Interviewer: What chemical problem does this site pose?

Designer: The target, a PilT protein domain protein from the Patescibacteria group, presents greasy helical side chains mixed with charged ones, next to a loop with exposed backbone. Our nanobody has to cover the grease without stranding the polar groups. All the structures and binding effects we discuss come from computation, not measurement.

Interviewer: Here are the sequences, each numbered sequentially rather than by an antibody scheme.

Target: MNRAIVDTNALVGFLVRGESALDYGLQKYDQLVVPTQVIFEAVYILGKEYGVDRGELVDLIVKVLRQDRIESERVIVLNTLLKYRDNRNLSLVDCYLWGLAQEMKCDILTADKKLAKHLLK

Starting nanobody: QVQLVESGGGLVQAGGSLRLSCAASGFTDNTYNAYWYRQAPGKEREWVAAILPSGSFTEYADSVKGRFTISRDNAKNTVYLQMNSLKPEDTAVYYCYVFNDGTYWGQGTQVTVSA

Computed backbone of the complex, before any changes:
């Protein structure tokens, strides 16, 4: 199985500009691995630097991650992104902690009252 | 069965204007990202502009910022590039490119800007 890891510039460039690195990679490799850290950096760049609305940036990234040859922490990351889209007062990291806790069936240790309030099991 | 058809290219004098259209068909909705690229003879294809599905986010290459405007009419599944204050350096084949369930390119439309 022939694999490549997608970096943040390749992902963001594809989403914002349609740059060919990702598209070329989908033709050349059997699998493209998109690390969770790269996804989170892309969310930050799209939101903060490009000003893309949270709903739209989540929908864009989800569409990429659902591609057959895109490999990621799919279940956790998709749940994270959907939680993030639907809860505008939560940070992406908070949503990831929620996604991990759901998958691992465990509690979250936090001093953040905002997070505790919004993370109802 | 996805098709992208560009139109609106032609010959224009420097300082003039053209409006390019990209008619998209074969999509079940209008959730595709759309982009304009261009390729001048002997040069690599370069990004020109981007528009996201809602139409509220647009981005431009520095070389065209302030002169070109990308827009979309989601009811018609059509993407536009309004090109004003054209320069000879804008001479190129202009390509429509979209992303949805895959990536798709149009066949391009020639824009020639004479001095």
């Amino acid at each position: 199985m022939n694999r490549a890891i997608v970096d943040t510039n390749a992902l963001v460039g594809f989403l914002v500009r349609g740059e060919s690195a990702l598209d070329y990679g989908l033709q050349k490799y059997d699998q493209l691995v998109v690390p969770t850290q790269v996804i989170f950096e892309a969310v930050y760049i799209l939101g903060k630097e490009y000003g893309v609305d949270r709903g739209e940036l989540v929908d864009l990234i989800v569409k990429v991650l659902r591609q057959d040859r895109i490999e990621s922490e799919r279940v956790i990351v998709l749940n994270t992104l959907l939680k993030y889209r639907d809860n505008r007062n939560l940070s992406l990291v908070d949503c990831y902690l929620w996604g991990l806790a759901q998958e691992m069936k465990c509690d979250i240790l936090t001093a953040d009252k905002k997070l505790a309030k919004h993370l109802l099991k | 069965q996805v098709q992208l058809v560009e139109s609106g290219g032609g010959l224009v004098q420097a300082g003039g204007s053209l409006r390019l259209s990209c008619a998209a068909s074969g999509f079940t909705d209008n959730t595709y990202n759309a982009y304009w690229y261009r390729q001048a003879p002997g040069k690599e294809r370069e990004w020109v502009a981007a528009i996201l599905p809602s139409g509220s986010f647009t981005e431009y290459a520095d070389s065209v910022k302030g002169r070109f405007t990308i827009s979309r009419d989601n009811a018609k599944n059509t993407v536009y590039l309004q090109m004003n204050s054209l320069k000879p350096e804008d001479t190129a084949v202009y390509y429509c490119y979209v992303f949805n369930d895959g990536t798709y390119w149009g066949q391009g439309t020639q824009v020639t800007v004479s001095a």

Where does the binder sit?

Designer: Its CDR1 and CDR3 loops reach target Lys63 and Phe14, CDR2 lies against target Glu56 and Val52, and framework residues meet the target around Arg17 and Gly18. Each set of edits is made on the working design, the best binder so far, and compared with it.

Interviewer: True or false: Pro53Asp, Ser54Phe and Phe99Ile together strengthen binding.

Designer: False; predicted binding gets much weaker. No reliable pose emerges, so I can only reason from the old contacts. Binder Ser54 hydrogen-bonds to target Glu56, and binder Phe99 rests on target Phe14, Lys63 and Val64. Removing that hydroxyl and ring while putting an acid near Glu56 could each hurt. We keep the start.

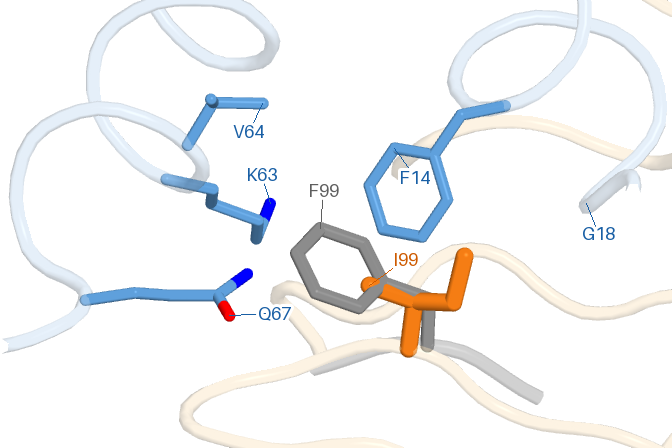
Phe99Ile near target Phe14, Lys63 and Val64, with the old side chain gray, the new one orange and target residues blue. Each close-up shows one of several predicted models, with close polar atoms joined by dashes; the text follows the consensus of the predictions, so the two can differ.

Interviewer: If Asp101Met were made, would binding suffer?

Designer: No, it should hold steady. This CDR3 aspartate only grazes target Gln67, and methionine merely brushes that residue and target Lys63. The position seems too peripheral for added grease to pay, so Asp101 stays.

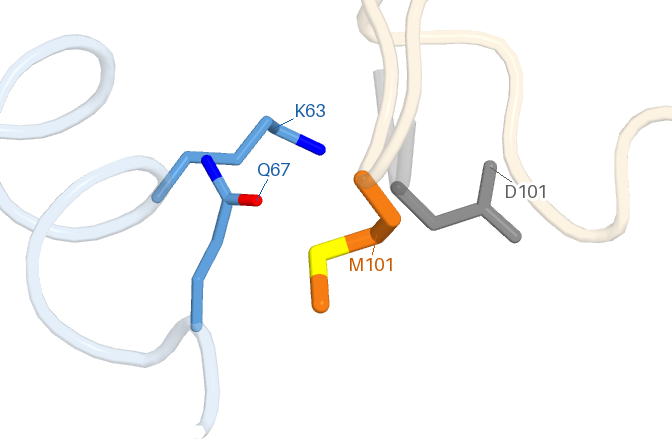
Asp101Met beside target Lys63 and Gln67.

Interviewer: Assume Tyr32Lys, Ser54Thr and Glu59Phe were introduced. Is binding predicted to drop?

Designer: Yes, sharply, with no trustworthy pose. In the working design, binder Tyr32 skims target Lys63, binder Ser54 bonds to target Glu56, and binder Glu59 lies against target Val16. Charge repulsion or crowding might be responsible, but I can't single out an edit. All are dropped.

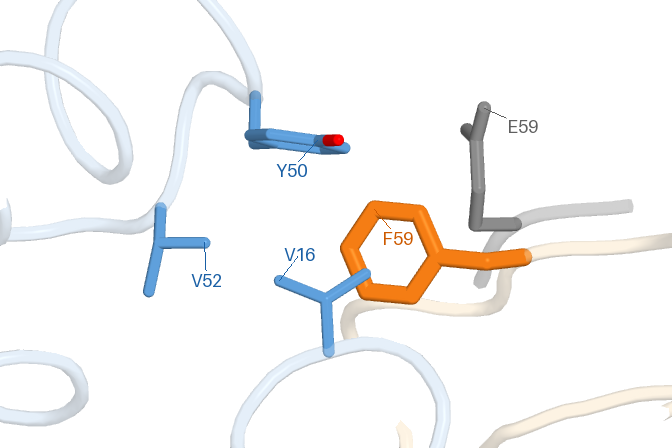
Glu59Phe near target Val16, Tyr50 and Val52.

Interviewer: Does binding get worse or better with Tyr32His, Tyr35His and Thr103Val?

Designer: Most likely neither. Position 32 stays marginal. The shorter His35 loses tyrosine's hydrogen bonds to the backbone of target Phe14 and Leu15, while Val103 still touches Phe14 but cannot bond to target Asp23. New contacts may compensate, including one from binder Ser56 to target Glu56. The working design stands.

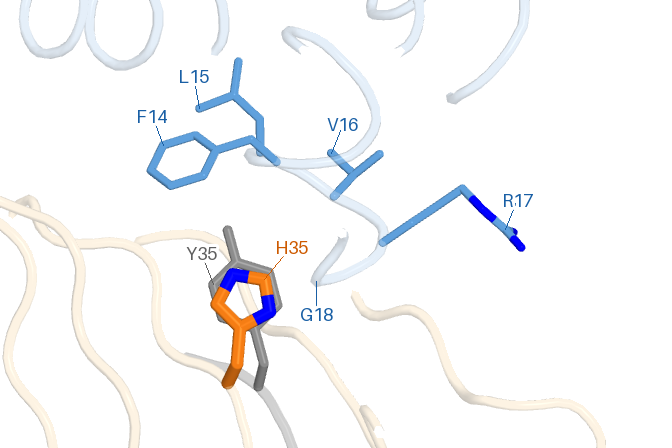
Tyr35His beside the target stretch from Phe14 to Gly18.

Interviewer: Would you expect Asn33Thr, Pro53Ser and Asp101Glu to help the binder engage?

Designer: Yes, they should help. In CDR2, Pro53 only leans on target Glu56, whereas serine hydrogen-bonds to it through backbone and side chain. Proline lacks a backbone NH, so supplying one plausibly suits that carboxylate. Binder positions 33 and 101 make only light contact before and after. This comparison can't divide the credit, and all three edits enter the working design.

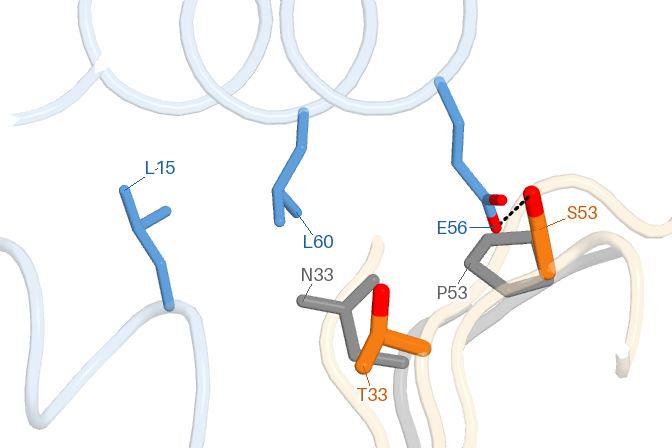
Pro53Ser and Asn33Thr with target Leu15, Glu56 and Leu60.

Interviewer: True or false: Phe57Lys strengthens binding.

Designer: False; it's predicted to weaken. This CDR2 phenylalanine covers target Val16, Tyr50 and Val52. Lysine trades that packing for a hydrogen bond to the Tyr50 backbone, apparently a poor exchange on a hydrophobic patch. Phe57 stays.

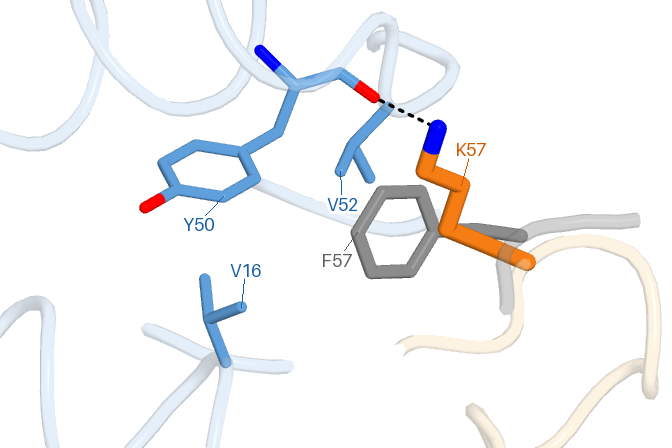
Phe57Lys against target Val16, Tyr50 and Val52.

Interviewer: If Tyr97His were made, would binding suffer?

Designer: No, it's actually predicted to improve. At the base of CDR3, tyrosine sits against target Gly18. Histidine keeps that contact and adds a hydrogen bond to the glycine's backbone. Glycine leaves its main chain accessible, and the smaller ring seems well placed to use it. His97 is carried forward.

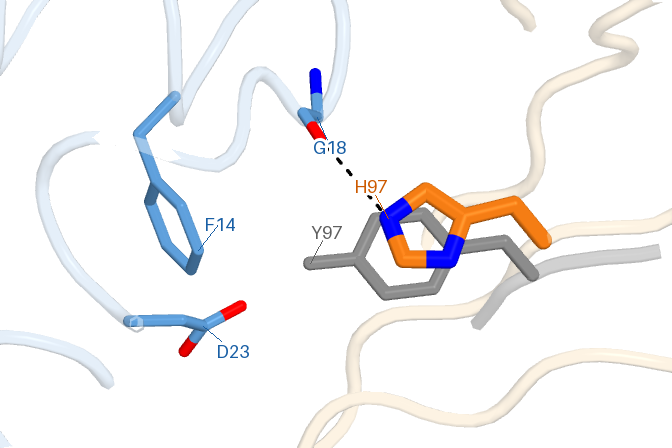
Tyr97His near target Phe14, Gly18 and Asp23.

Interviewer: Assume Ser54Lys, Ser56Gln and Glu101His were introduced. Is binding predicted to drop?

Designer: Yes, it's predicted to drop. Both binder serines hydrogen-bond to target Glu56. Lys54 only lies against it, forming no salt bridge, and Gln56 loses steady contact. His101 remains peripheral. I infer that short donors suit this acid better than long ones, though the edits aren't separated. None is kept.

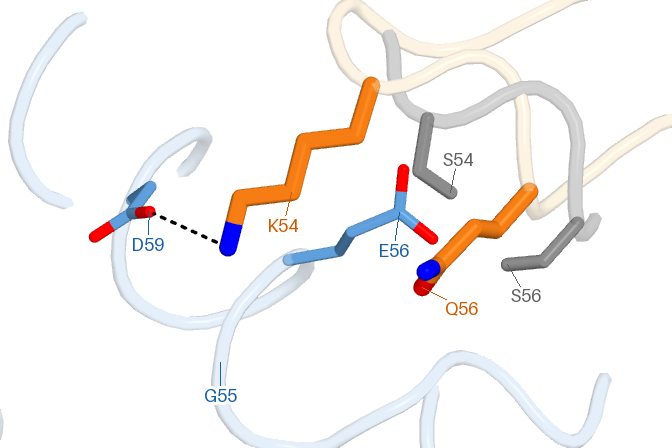
Ser54Lys and Ser56Gln near target Gly55, Glu56 and Asp59.

Interviewer: Is binding worse or better with Phe57Tyr?

Designer: Worse, most likely. Both rings contact target Tyr50 and Val52, and binder Glu59 even gains a salt bridge to target Arg17, so the contacts don't explain it. Perhaps this greasy patch dislikes a hydroxyl, as it seemed to dislike lysine. We retain phenylalanine.

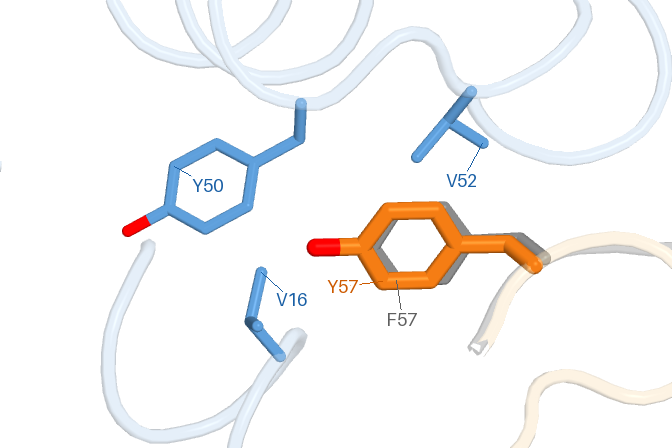
Phe57Tyr against target Val16, Tyr50 and Val52.

Interviewer: Would you expect Tyr32Phe to help engagement?

Designer: Yes, it should help. Either ring has only glancing contact with target Lys63. Elsewhere, though, binder Asp29 gains a salt bridge to that lysine, and binder Phe57 settles against target Val16. The benefit may be indirect, through how CDR1 sits. Phe32 joins the working design.

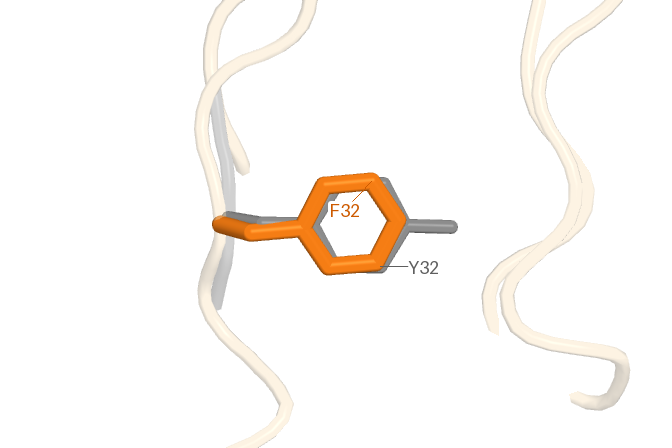
Tyr32Phe, with no target residue close enough to be drawn.

Interviewer: True or false: Thr31Ser strengthens binding.

Designer: False; predicted binding is essentially unchanged. Both residues hydrogen-bond to target Lys63 through backbone and side chain. Threonine's methyl seems dispensable at this CDR1 position, but removing it gains nothing, so Thr31 stays.

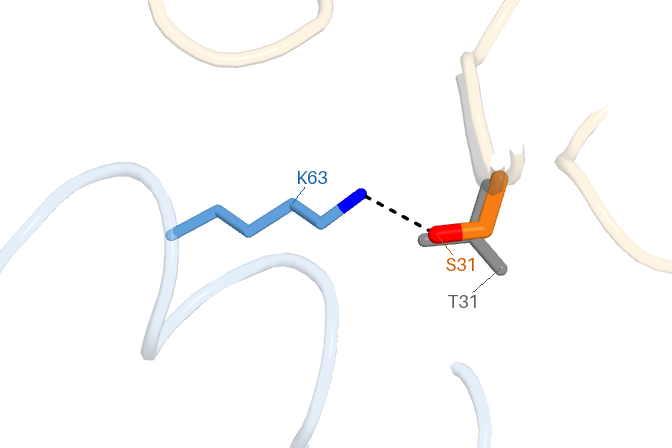
Thr31Ser beside target Lys63.

Interviewer: If Thr31Phe, Asn100Trp and Thr103Lys were made, would binding suffer?

Designer: Yes, badly, by prediction. Phe31 keeps the backbone bond to target Lys63, but the side-chain bonds from binder positions 31 and 100 disappear, as does binder Asp29's salt bridge. Lys103 gains a salt bridge to target Asp23 and bonds to the nearby loop backbone, yet doesn't rescue the design. Stripping Lys63 of polar partners is a plausible cause. We discard the set.

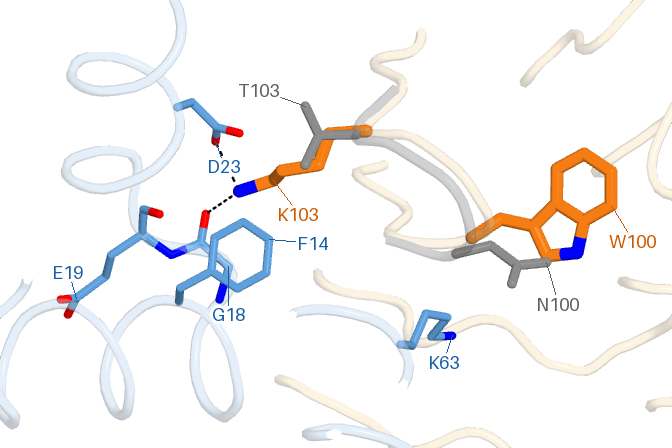
Thr103Lys and Asn100Trp with target Phe14, Gly18, Glu19, Asp23 and Lys63.

Interviewer: Assume Glu101Asp were introduced. Is binding predicted to drop?

Designer: No, it's predicted to stay level. Either acid just brushes target Gln67, and binder Asn100 loses its bond to target Lys63 at no evident cost. This reversal suggests Glu101 contributed little to the earlier gain, though we leave it in place.

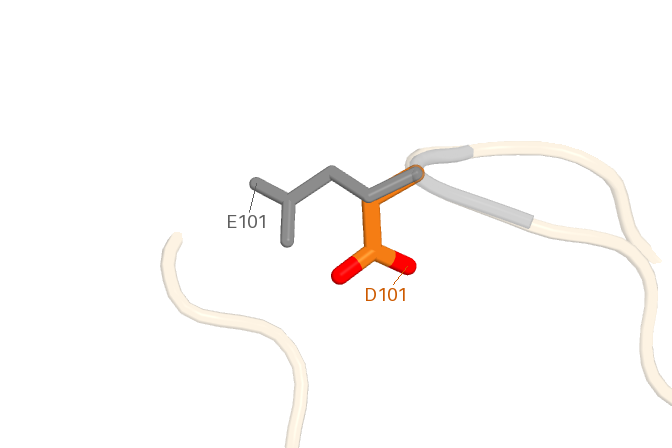
Glu101Asp, with no target residue near enough to appear.

Interviewer: Does binding get worse or better with Thr31Val, Ser53Asn and Phe57Leu?

Designer: Worse, most likely. Val31 touches target Lys63 without threonine's hydrogen bonds. Asn53 keeps only the backbone bond to target Glu56. Leu57 reaches target Tyr50 and Val52 but misses Val16. Each gives something up, so the blame is unresolved, and the working design stands.

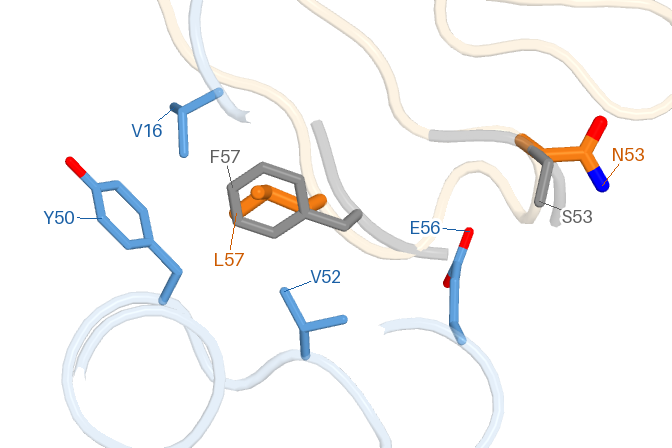
Phe57Leu and Ser53Asn with target Val16, Tyr50, Val52 and Glu56.

Interviewer: Would you expect Ser56Gly to help engagement?

Designer: No, predicted engagement seems unaffected. Glycine gives up serine's hydrogen bond to target Glu56, but binder Ser53 and Ser54 still hold that acid, probably making another donor redundant. Ser56 stays.

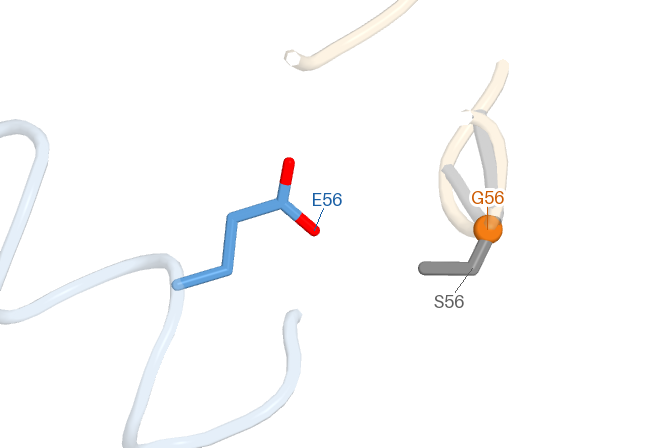
Ser56Gly beside target Glu56.

Interviewer: True or false: Ser53Asn, His97Val and Thr103Asn strengthen binding.

Designer: False; modelled binding gets far weaker. Asn53 again keeps just the backbone bond to target Glu56, and Asn103 preserves threonine's contacts with target Phe14 and Asp23. Val97 loses its hold on target Gly18 altogether, making it my main suspect, although bonds to target Lys63 and Glu56 also vanish elsewhere. None carries forward.

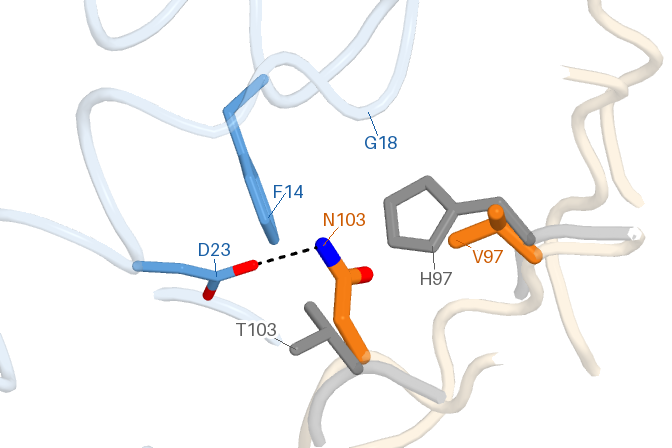
Thr103Asn and His97Val near target Phe14, Gly18 and Asp23.

Interviewer: If Ser53Val were made, would binding suffer?

Designer: No, it's expected to hold steady. Valine has no hydroxyl but keeps the backbone bond to target Glu56, while binder Thr33 gains packing against target Leu60. That suggests the backbone NH, which the original proline lacked, matters more than serine's side chain. We keep Ser53.

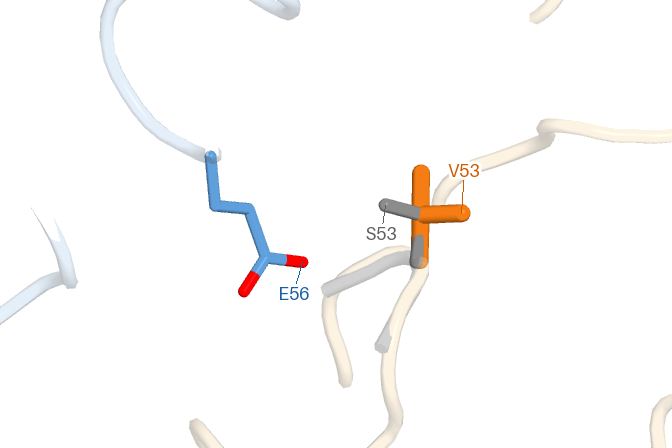
Ser53Val beside target Glu56.

Interviewer: Assume Thr33Asn were introduced. Is binding predicted to drop?

Designer: Yes, predicted to drop. Both residues only skim target Leu15 and Leu60, but binder Ser56 and Asn100 lose their bonds to target Glu56 and Lys63. Each loss was tolerated before, so the explanation is incomplete. Threonine may suit those leucines better or help position the loop. This reversal does support its share in the earlier gain, and Thr33 stays.

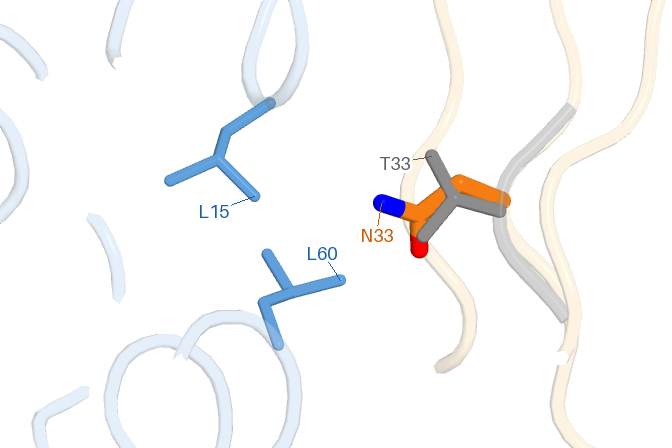
Thr33Asn near target Leu15 and Leu60.

Interviewer: Which design comes out best overall?

Designer: The one carrying Tyr32Phe, Asn33Thr, Pro53Ser, Tyr97His and Asp101Glu. It is predicted to bind far better than the start, with a confidently modelled interface.

Its sequence is: QVQLVESGGGLVQAGGSLRLSCAASGFTDNTFTAYWYRQAPGKEREWVAAILSSGSFTEYADSVKGRFTISRDNAKNTVYLQMNSLKPEDTAVYYCHVFNEGTYWGQGTQVTVSA

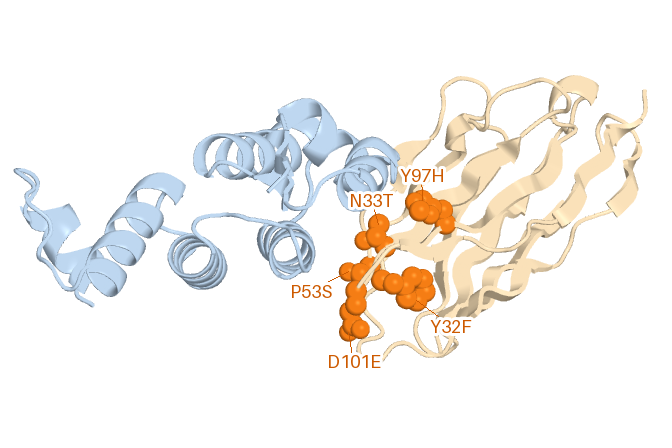
The whole final complex, with the target pale blue, the binder pale orange and side chains that differ from the start as orange spheres.

Interviewer: So what does this target want from a binder?

Designer: The predictions favor nonpolar rings on its greasy patches and compact polar partners for its charges and backbone. Binder Phe57 covers target Val16, Tyr50 and Val52, while binder Phe99 spans target Phe14, Leu60 and Val64, with binder Leu52 also against Leu60.

Target Glu56 takes backbone hydrogen bonds from binder positions 53 and 54, supported by serine hydroxyls. Target Lys63 pairs with binder Asp29, Asn100 and a small hydroxyl residue at 31. Binder His97, Tyr35 and Tyr37 bond to the target backbone between Phe14 and Gly18, and binder Thr103 meets target Asp23. Phenylalanine at binder 32 and threonine at 33 are favored despite little direct contact, whereas 56 and 101 tolerate some change.

The predictions argue against adding a charge or hydroxyl at binder 57, or restoring asparagine at 33. More tentatively, since those edits came in groups, avoid bulky replacements at 54, greasy replacements for Lys63's polar partners, and a residue at 97 that can't reach Gly18.